The binder covers a short stretch of strand on a minor capsid protein, together with the loops and helical turns around it. Along the strand, hydrophobic and polar side chains alternate, and several acidic residues lie nearby.

The target, which may be one domain of the full protein: MNILDIFGDHTITAWQTVQTAYGPKKGPERLIQGCMVVEENKLVRDSNGAEIVSTAQAAIPPEAKQDLEPGTMVRLPSGRETTVISVESVEPLSLPLPSFVRLNLA

The starting binder, a nanobody: QVQLVESGGGLVQAGDSLRLSCAASGRTSRIGTYAWFRQAPGKEREFVAAIFVRSGNTYYADSVRGRFTISKDNAKNTVNLRMNSLKSEDTAIYYCAAGGVTVSLDGDDPNDYAYWGQGTQVTVSS

In silico complex, binder last:
């Protein structure tokens, strides 16, 4: 049983910036369903190991990880737009629950 | 492996209603999105409607919005398309499709769908 099967009814929208001859432009938007989003402040480490404040976190299906690399733009269910700071694979230690992926968002 | 079987197609008159059904079987636990596409003779396949399994959110092509309704019956594992106020331009083979949790914004990119049914013909006479 995936923890997202119980709680994951949020959808987020994600896109990357695409470099063009005219500078950076918004790439195609992708919808990712089966997410659980919490908007709260949390101290996290970015991809360089520096501490920064994350203002939202999301649990996502593992198969969506490739669409959600650090730097990816995200629109939350609240409508707020942010970026992916870091991506963690999470292993539940004490129960036979499957692993999931956590995003820390700016 | 997922199998999709469409039913409910047929010949109707303009203004009539018709209900298509898509039975999904196999390992459906990883399916996040179901959609209907259609293809008229001599035309490219076009998006009709999508439903996101977990949220229940639905999306429609502009040409059918307000006339067609996509729904999912979780107990029967079927995806339905109720088509009201049918027009001759709705004549096409209708295909059921299934894909994962990541799709284009409205679910309208056929390349996001790994599983397809054989199709059911809908013909609307004037």
């Amino acid at each position: 049983m995936n923890i997202l099967d119980i709680f994951g009814d949020h959808t987020i929208t994600a896109w990357q910036t695409v470099q063009t001859a005219y500078g950076p432009k918004k790439g195609p938007e992708r919808l990712i369903q089966g997410c659980m989003v919490v908007e709260e402040n949390k101290l996290v480490r970015d991809s360089n190991g520096a501490e920064i404040v994350s203002t939202a976190q999301a649990a996502i299906p593992p198969e969506a990880k490739q669409d959600l690399e650090p730097g990816t733009m995200v629109r939350l269910p609240s409508g707020r737009e942010t970026t992916v700071i870091s991506v963690e694979s999470v292993e539940p230690l004490s129960l036979p629950l499957p692993s999931f992926v956590r995003l820390n968002l700016a | 492996q997922v199998q999709l079987v469409e039913s409910g197609g047929g010949l109707v008159q303009a203004g009539d209603s018709l209900r298509l059904s898509c039975a999904a079987s196999g390992r459906t636990s990883r399916i996040g999105t179901y959609a209907w596409f259609r293809q008229a003779p001599g035309k490219e396949r076009e998006f009709v409607a999508a439903i996101f399994v977990r949220s229940g959110n639905t999306y429609y092509a502009d040409s059918v919005r307000g006339r067609f309704t996509i729904s999912k019956d979780n107990a029967k594992n079927t995806v339905n398309l109720r088509m009201n106020s049918l027009k001759s331009e709705d004549t096409a083979i209708y295909y059921c499709a299934a894909g994962g949790v990541t799709v284009s914004l409205d679910g309208d990119d056929p390349n996001d769908y790994a599983y397809w049914g054989q199709g059911t013909q809908v013909t609307v006479s004037s």

Residues are numbered sequentially along each chain, not by an antibody scheme. Every structure and outcome here is a computed prediction, untested by experiment. Each trial makes one or more swaps in the reference, meaning the best design so far.

## Trial 1: R30M and D112Q

The binder's R30, in CDR1, forms a salt bridge with target E63. Its D112, in CDR3, forms one with the target's own R30. Do R30M and D112Q together raise, lower or preserve predicted binding?

They lower it sharply, and the reference stands. The variant cannot be placed on the target with confidence. Both swaps remove a charge that had an opposite partner, a likely cause, though this trial cannot divide the blame.

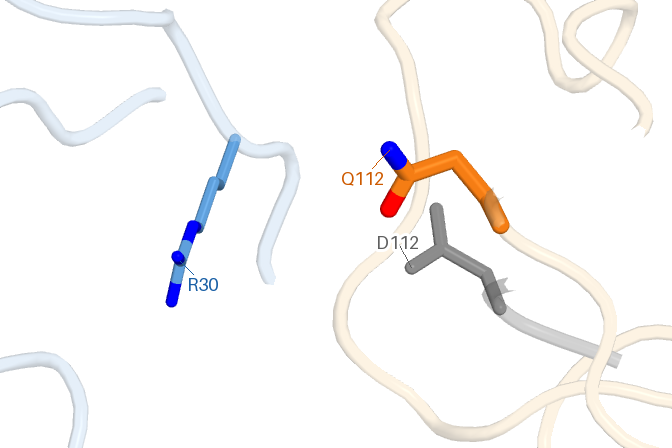
D112Q beside target R30, with the old side chain in gray, the new one in orange and target residues in blue, as in all the close-ups. Dashes in these pictures mark polar contacts in a single prediction; only those that persist from model to model count as bonds in the text.

## Trial 2: V101P

The binder's V101, in CDR3, makes a backbone-to-backbone hydrogen bond with target Q33 and rests against Q33, P61 and E63. Is complex formation favoured or disfavoured by V101P?

Neither: the prediction is about the same, and valine stays. Proline keeps these contacts and adds a backbone hydrogen bond to Q33. Elsewhere, the salt bridge to target D5 passes from binder R54 to binder R30, F52 loses its packing on target Q33, and T102 loses a backbone hydrogen bond to target R30. Gains and losses may cancel.

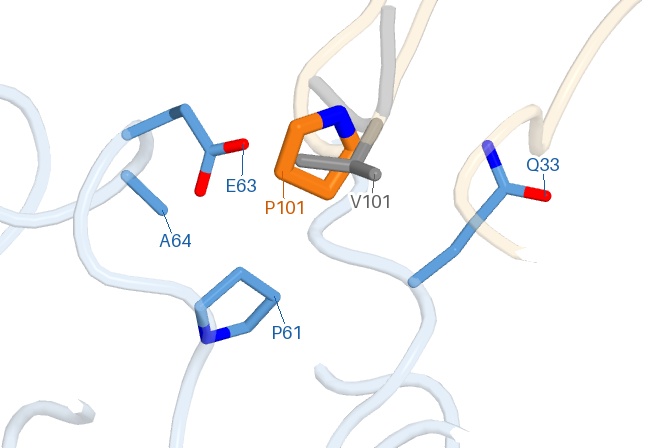
V101P with target Q33, P61, E63 and A64.

## Trial 3: T33K

The binder's T33, in CDR1, hydrogen-bonds to target Q33. Is predicted binding increased, decreased or unchanged by T33K?

It is greatly decreased, and the swap is dropped. No reliable binding position emerges. Lysine can donate hydrogen bonds, but its amine ends a long, flexible chain and probably cannot stand in for threonine's close-held hydroxyl.

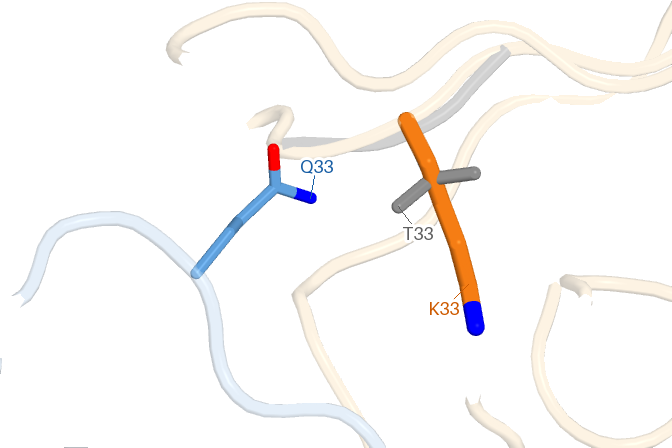
T33K near target Q33, with the variant laid onto the earlier design's pose.

## Trial 4: V101L and V103F

In CDR3, V101 sits against target Q33, P61 and E63 and bonds to the backbone of Q33, while V103 bonds backbone to backbone with target L31. How would you characterise the effect of V101L with V103F?

It is unfavourable: predicted binding suffers, and both valines stay. The variant's placement is uncertain. Larger side chains may crowd a segment that must lie close to the target strand, but either swap could be responsible.

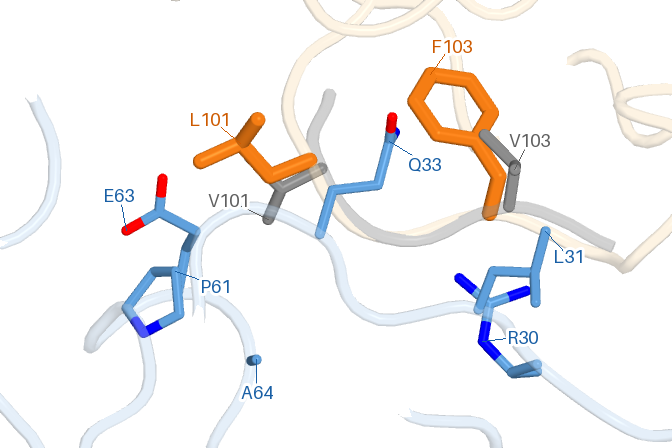
V101L and V103F with target R30, L31, Q33, P61, E63 and A64.

## Trial 5: V101I

This time only V101 changes, at its seat against target Q33, P61 and E63. Would you estimate that V101I improves, impairs or maintains binding?

It is predicted to impair binding, so the reference is unchanged. The modelled complex is too uncertain to show contacts. Isoleucine is just one carbon larger than valine, which suggests a site with room for valine or proline and little more.

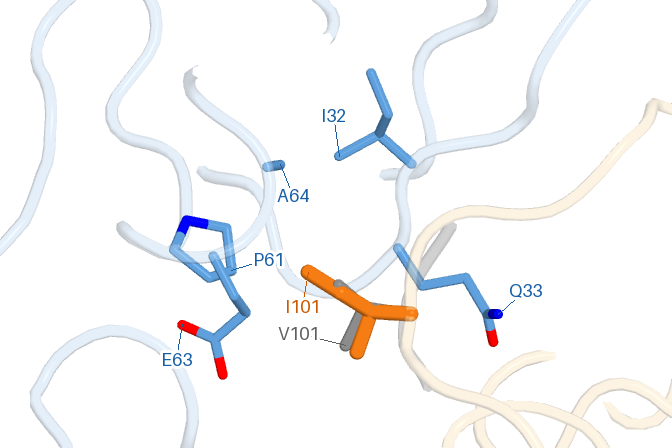
V101I with target I32, Q33, P61, E63 and A64.

## Trial 6: R30Y

The binder's R30 pairs its positive charge with target E63. How would R30Y change the interaction?

It is expected to weaken it greatly, and arginine stays. The variant finds no dependable fit. Tyrosine offers a hydroxyl but no positive charge, so, as with methionine, the acidic patch presumably goes unanswered.

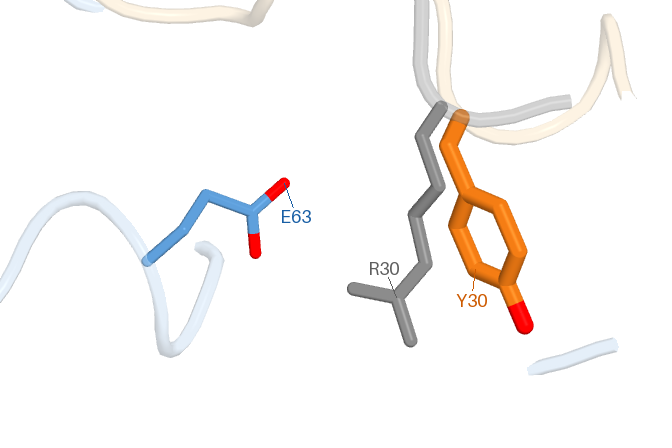
R30Y near target E63.

## Trial 7: D112Y

The binder's D112 forms a salt bridge with target R30. Does D112Y raise, lower or preserve predicted binding?

It lowers it sharply and is discarded. No convincing arrangement of the complex appears. An aromatic ring can stack against arginine, but here that seems a poor substitute for a negative charge.

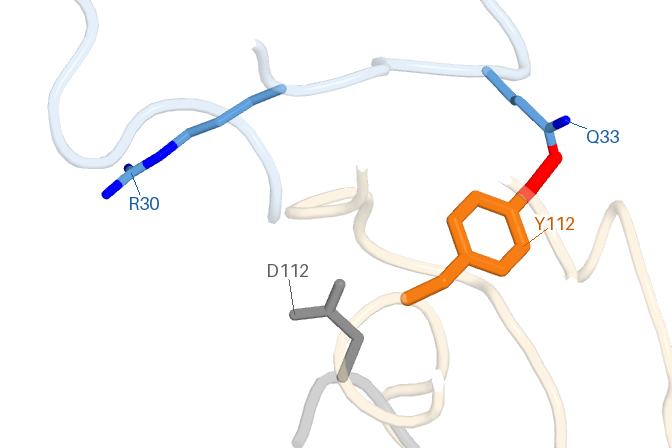
D112Y with target R30 and Q33.

## Trial 8: T33Q

The binder's T33 supplies a hydrogen bond to target Q33. Is complex formation favoured or disfavoured by T33Q?

It is strongly disfavoured in the prediction, and threonine stays. Where the variant would sit is unclear. Glutamine is neutral, so lysine's charge is unlikely to be the whole story at this position. Both replacements are longer and lack threonine's branch, pointing to length or shape.

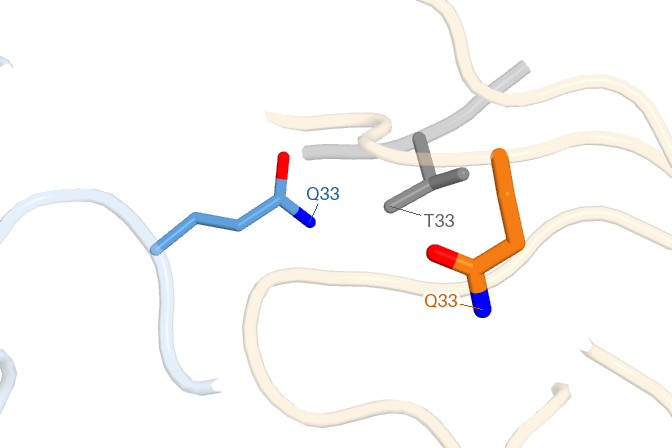
The binder's T33Q swap near target Q33.

## Trial 9: G99A

The binder's G99, at the start of CDR3, makes no consistent contact with the target. Is predicted binding increased, decreased or unchanged by G99A?

It is increased, and this variant becomes the reference. Alanine makes no consistent contact either, but the interface shifts. Binder R30 takes over the salt bridge to target D5 from R54, and V101 gains a backbone hydrogen bond to target Q33. The backbone bonds from binder G32 to target Q33 and from R54 to target L4 disappear. These exchanges do not clearly explain the gain. Alanine may help by restricting the loop's flexibility.

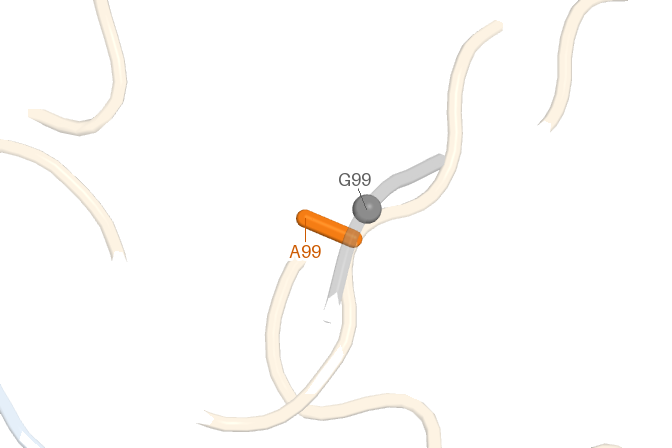
G99A, with no target residue close enough to be drawn.

## Trial 10: V101P

With A99 in place, binder V101 hydrogen-bonds through its backbone to target Q33 and leans on P61 and E63. How would you characterise the effect of V101P now?

It is neutral: predicted binding is about the same, and the reference keeps valine. Proline retains the packing and the backbone-to-backbone bond, though not the additional bond to Q33. Since proline has no backbone NH, the surviving bond presumably uses its carbonyl.

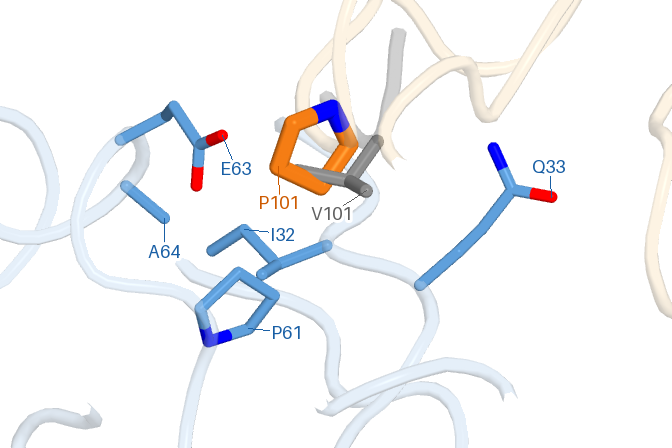
V101P with target I32, Q33, P61, E63 and A64.

## Trial 11: G100D

The binder's G100, in CDR3, only grazes target Q33. Would you estimate that G100D improves, impairs or maintains binding?

It is predicted to impair binding severely, so glycine stays. The variant has no well-defined position on the target. Aspartate may bring a negative charge too near target E63, or the loop may need glycine's small size and backbone freedom.

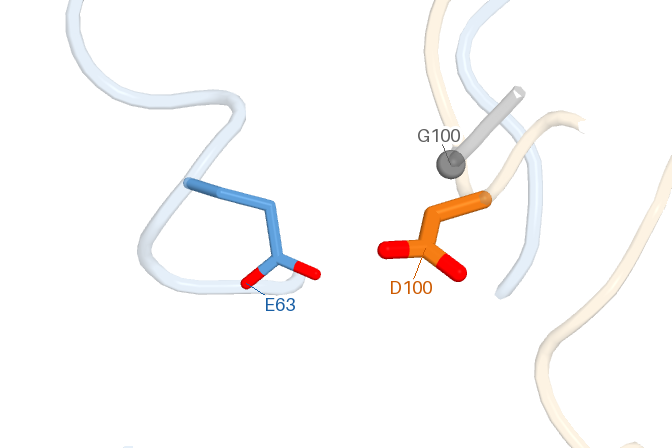
G100D near target E63.

## Trial 12: F52A and L105E

The binder's F52, in CDR2, lies against target L31 and Q33, and L105, in CDR3, also touches L31. How would F52A with L105E change the interaction?

The pair is expected to weaken it greatly, and neither swap is kept. No trustworthy docking results. Alanine removes an aromatic cover from target L31, while glutamate puts an acid near that leucine and target E29. Either could account for the loss.

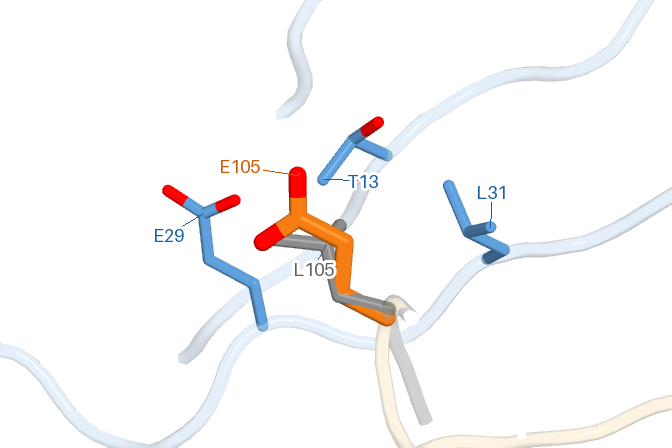
L105E near target T13, E29 and L31, with the variant laid onto the earlier design's pose.

## Trial 13: R30V

In the current reference, binder R30 forms salt bridges with target D5 and E63. Does R30V raise, lower or preserve predicted binding?

It lowers it sharply, and the reference holds. The variant cannot be positioned reliably. Valine, tyrosine and methionine differ widely in shape but are all uncharged, which supports the inference that arginine's charge matters here.

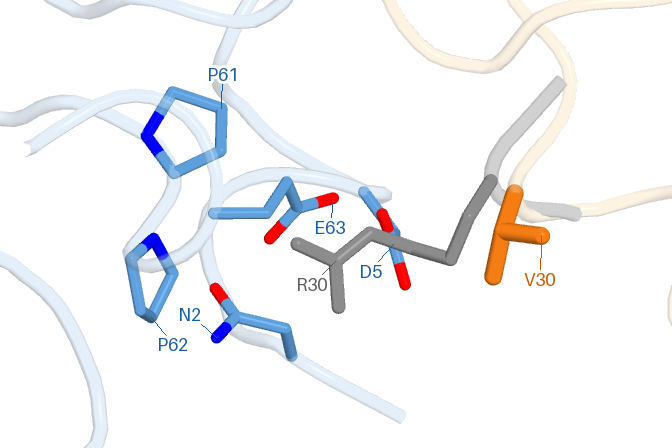
R30V near target N2, D5, P61, P62 and E63, with the variant laid onto the earlier design's pose.

## Trial 14: G32Y and L105P

The binder's G32, in CDR1, just brushes target Q33, and L105 rests on target L31. Is complex formation favoured or disfavoured by G32Y with L105P?

It is favoured in the prediction, and both swaps join A99 in the new reference. Y32 lies against target Q33 and G34, while P105 contacts target E29 instead of L31. Binder V101 loses its additional backbone bond to Q33. Tyrosine may cover surface that glycine left bare, and proline may stiffen CDR3, but their contributions cannot be separated.

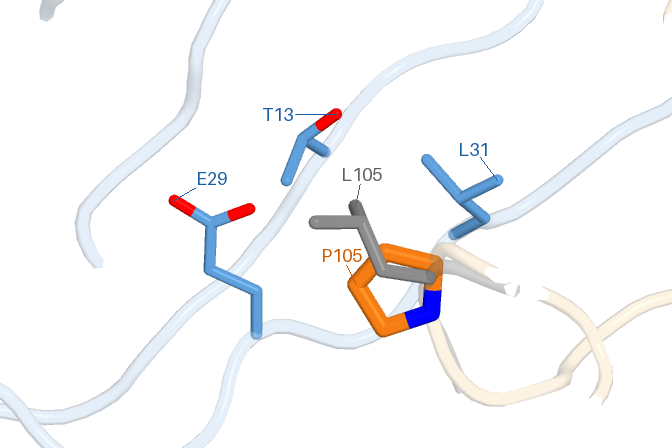
L105P with target T13, E29 and L31.

## Trial 15: T33Q and D112W

Binder T33 still hydrogen-bonds to target Q33, and binder D112 still pairs with target R30. Is predicted binding increased, decreased or unchanged by T33Q with D112W?

It is greatly decreased, and both swaps are dropped. The new glutamine makes only glancing contact with target Q33, and tryptophan lies against target R30 without a salt bridge. Binder R54 also loses a hydrogen bond to the backbone of target D5. Looser contacts apparently fail to replace specific polar ones, although T33Q, costly alone in trial 8, might explain much of the drop.

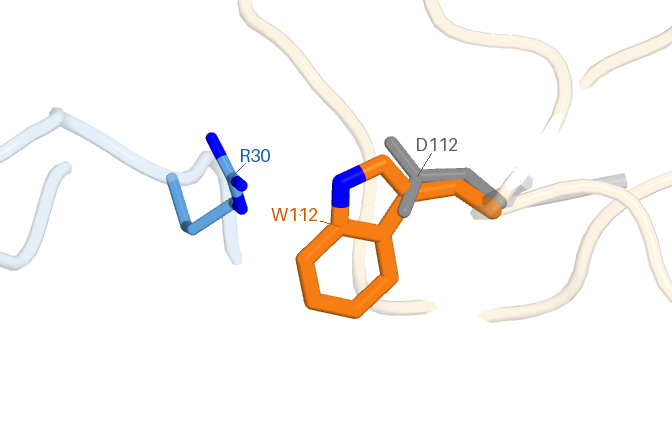
D112W beside target R30.

## Trial 16: V101P

The reference now carries Y32, A99 and P105. Its V101 bonds to the backbone of target Q33 and touches P61 and E63. How would you characterise the effect of V101P in this setting?

It is favourable: predicted binding improves, and proline is kept. P101 makes the same contacts as valine. Its neighbour T102 gains packing against target D67, while R54 loses its bond to the backbone of target D5. These small shifts do not fully explain why a previously neutral swap now helps. Proline may fix a loop shape that suits this version of the binder.

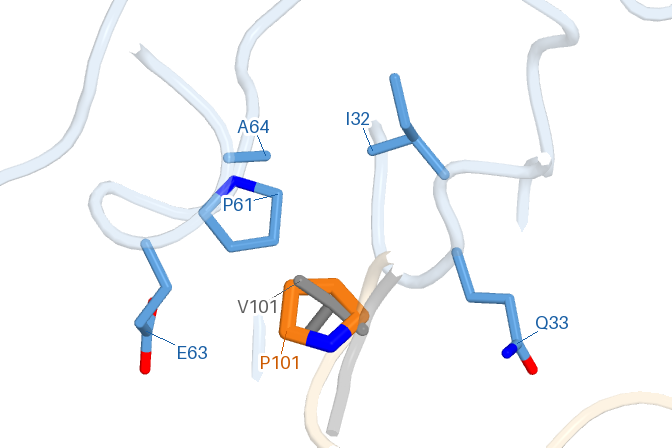
V101P with target I32, Q33, P61, E63 and A64.

## The resulting design

The best design overall carries G32Y, G99A, V101P and L105P: QVQLVESGGGLVQAGDSLRLSCAASGRTSRIYTYAWFRQAPGKEREFVAAIFVRSGNTYYADSVRGRFTISKDNAKNTVNLRMNSLKSEDTAIYYCAAAGPTVSPDGDDPNDYAYWGQGTQVTVSS

It is predicted to bind far better than the starting nanobody, with moderate confidence in the modelled interface.

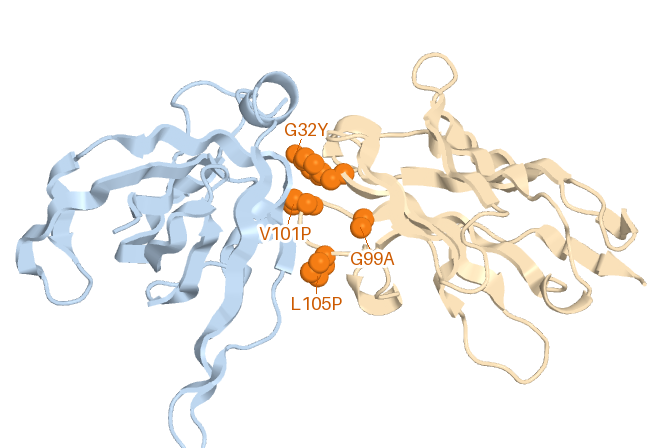
The whole final complex, with the target in pale blue, the binder in pale orange and the side chains that differ from the start as orange spheres.

## What this target wants

The predictions favour a binder whose CDR3 lies along the target strand, with positions 101 and 103 bonding to the backbones of target Q33 and L31. Between them, T102 touches target R30 and I32 and hydrogen-bonds to D67. That threonine is never varied, nor is binder R54, which bonds to the backbone of target G8, so their importance is untested.

Around this core, the predictions favour arginine at binder position 30 facing target E63, aspartate at 112 facing target R30, and a short hydrogen-bonding threonine at 33 facing target Q33. Binder F52 covers target L31 and Q33, and Y32 covers Q33 and G34, though neither is tested alone. CDR3 does best with compact residues: alanine at 99, glycine at 100 and, in the final setting, proline at 101 and 105.

The predictions argue against removing the charge at binder position 30 or 112, lengthening the side chain at 33, enlarging it at 101, or placing an acid at 100. Removing the ring at 52 while adding an acid at 105 also fares badly.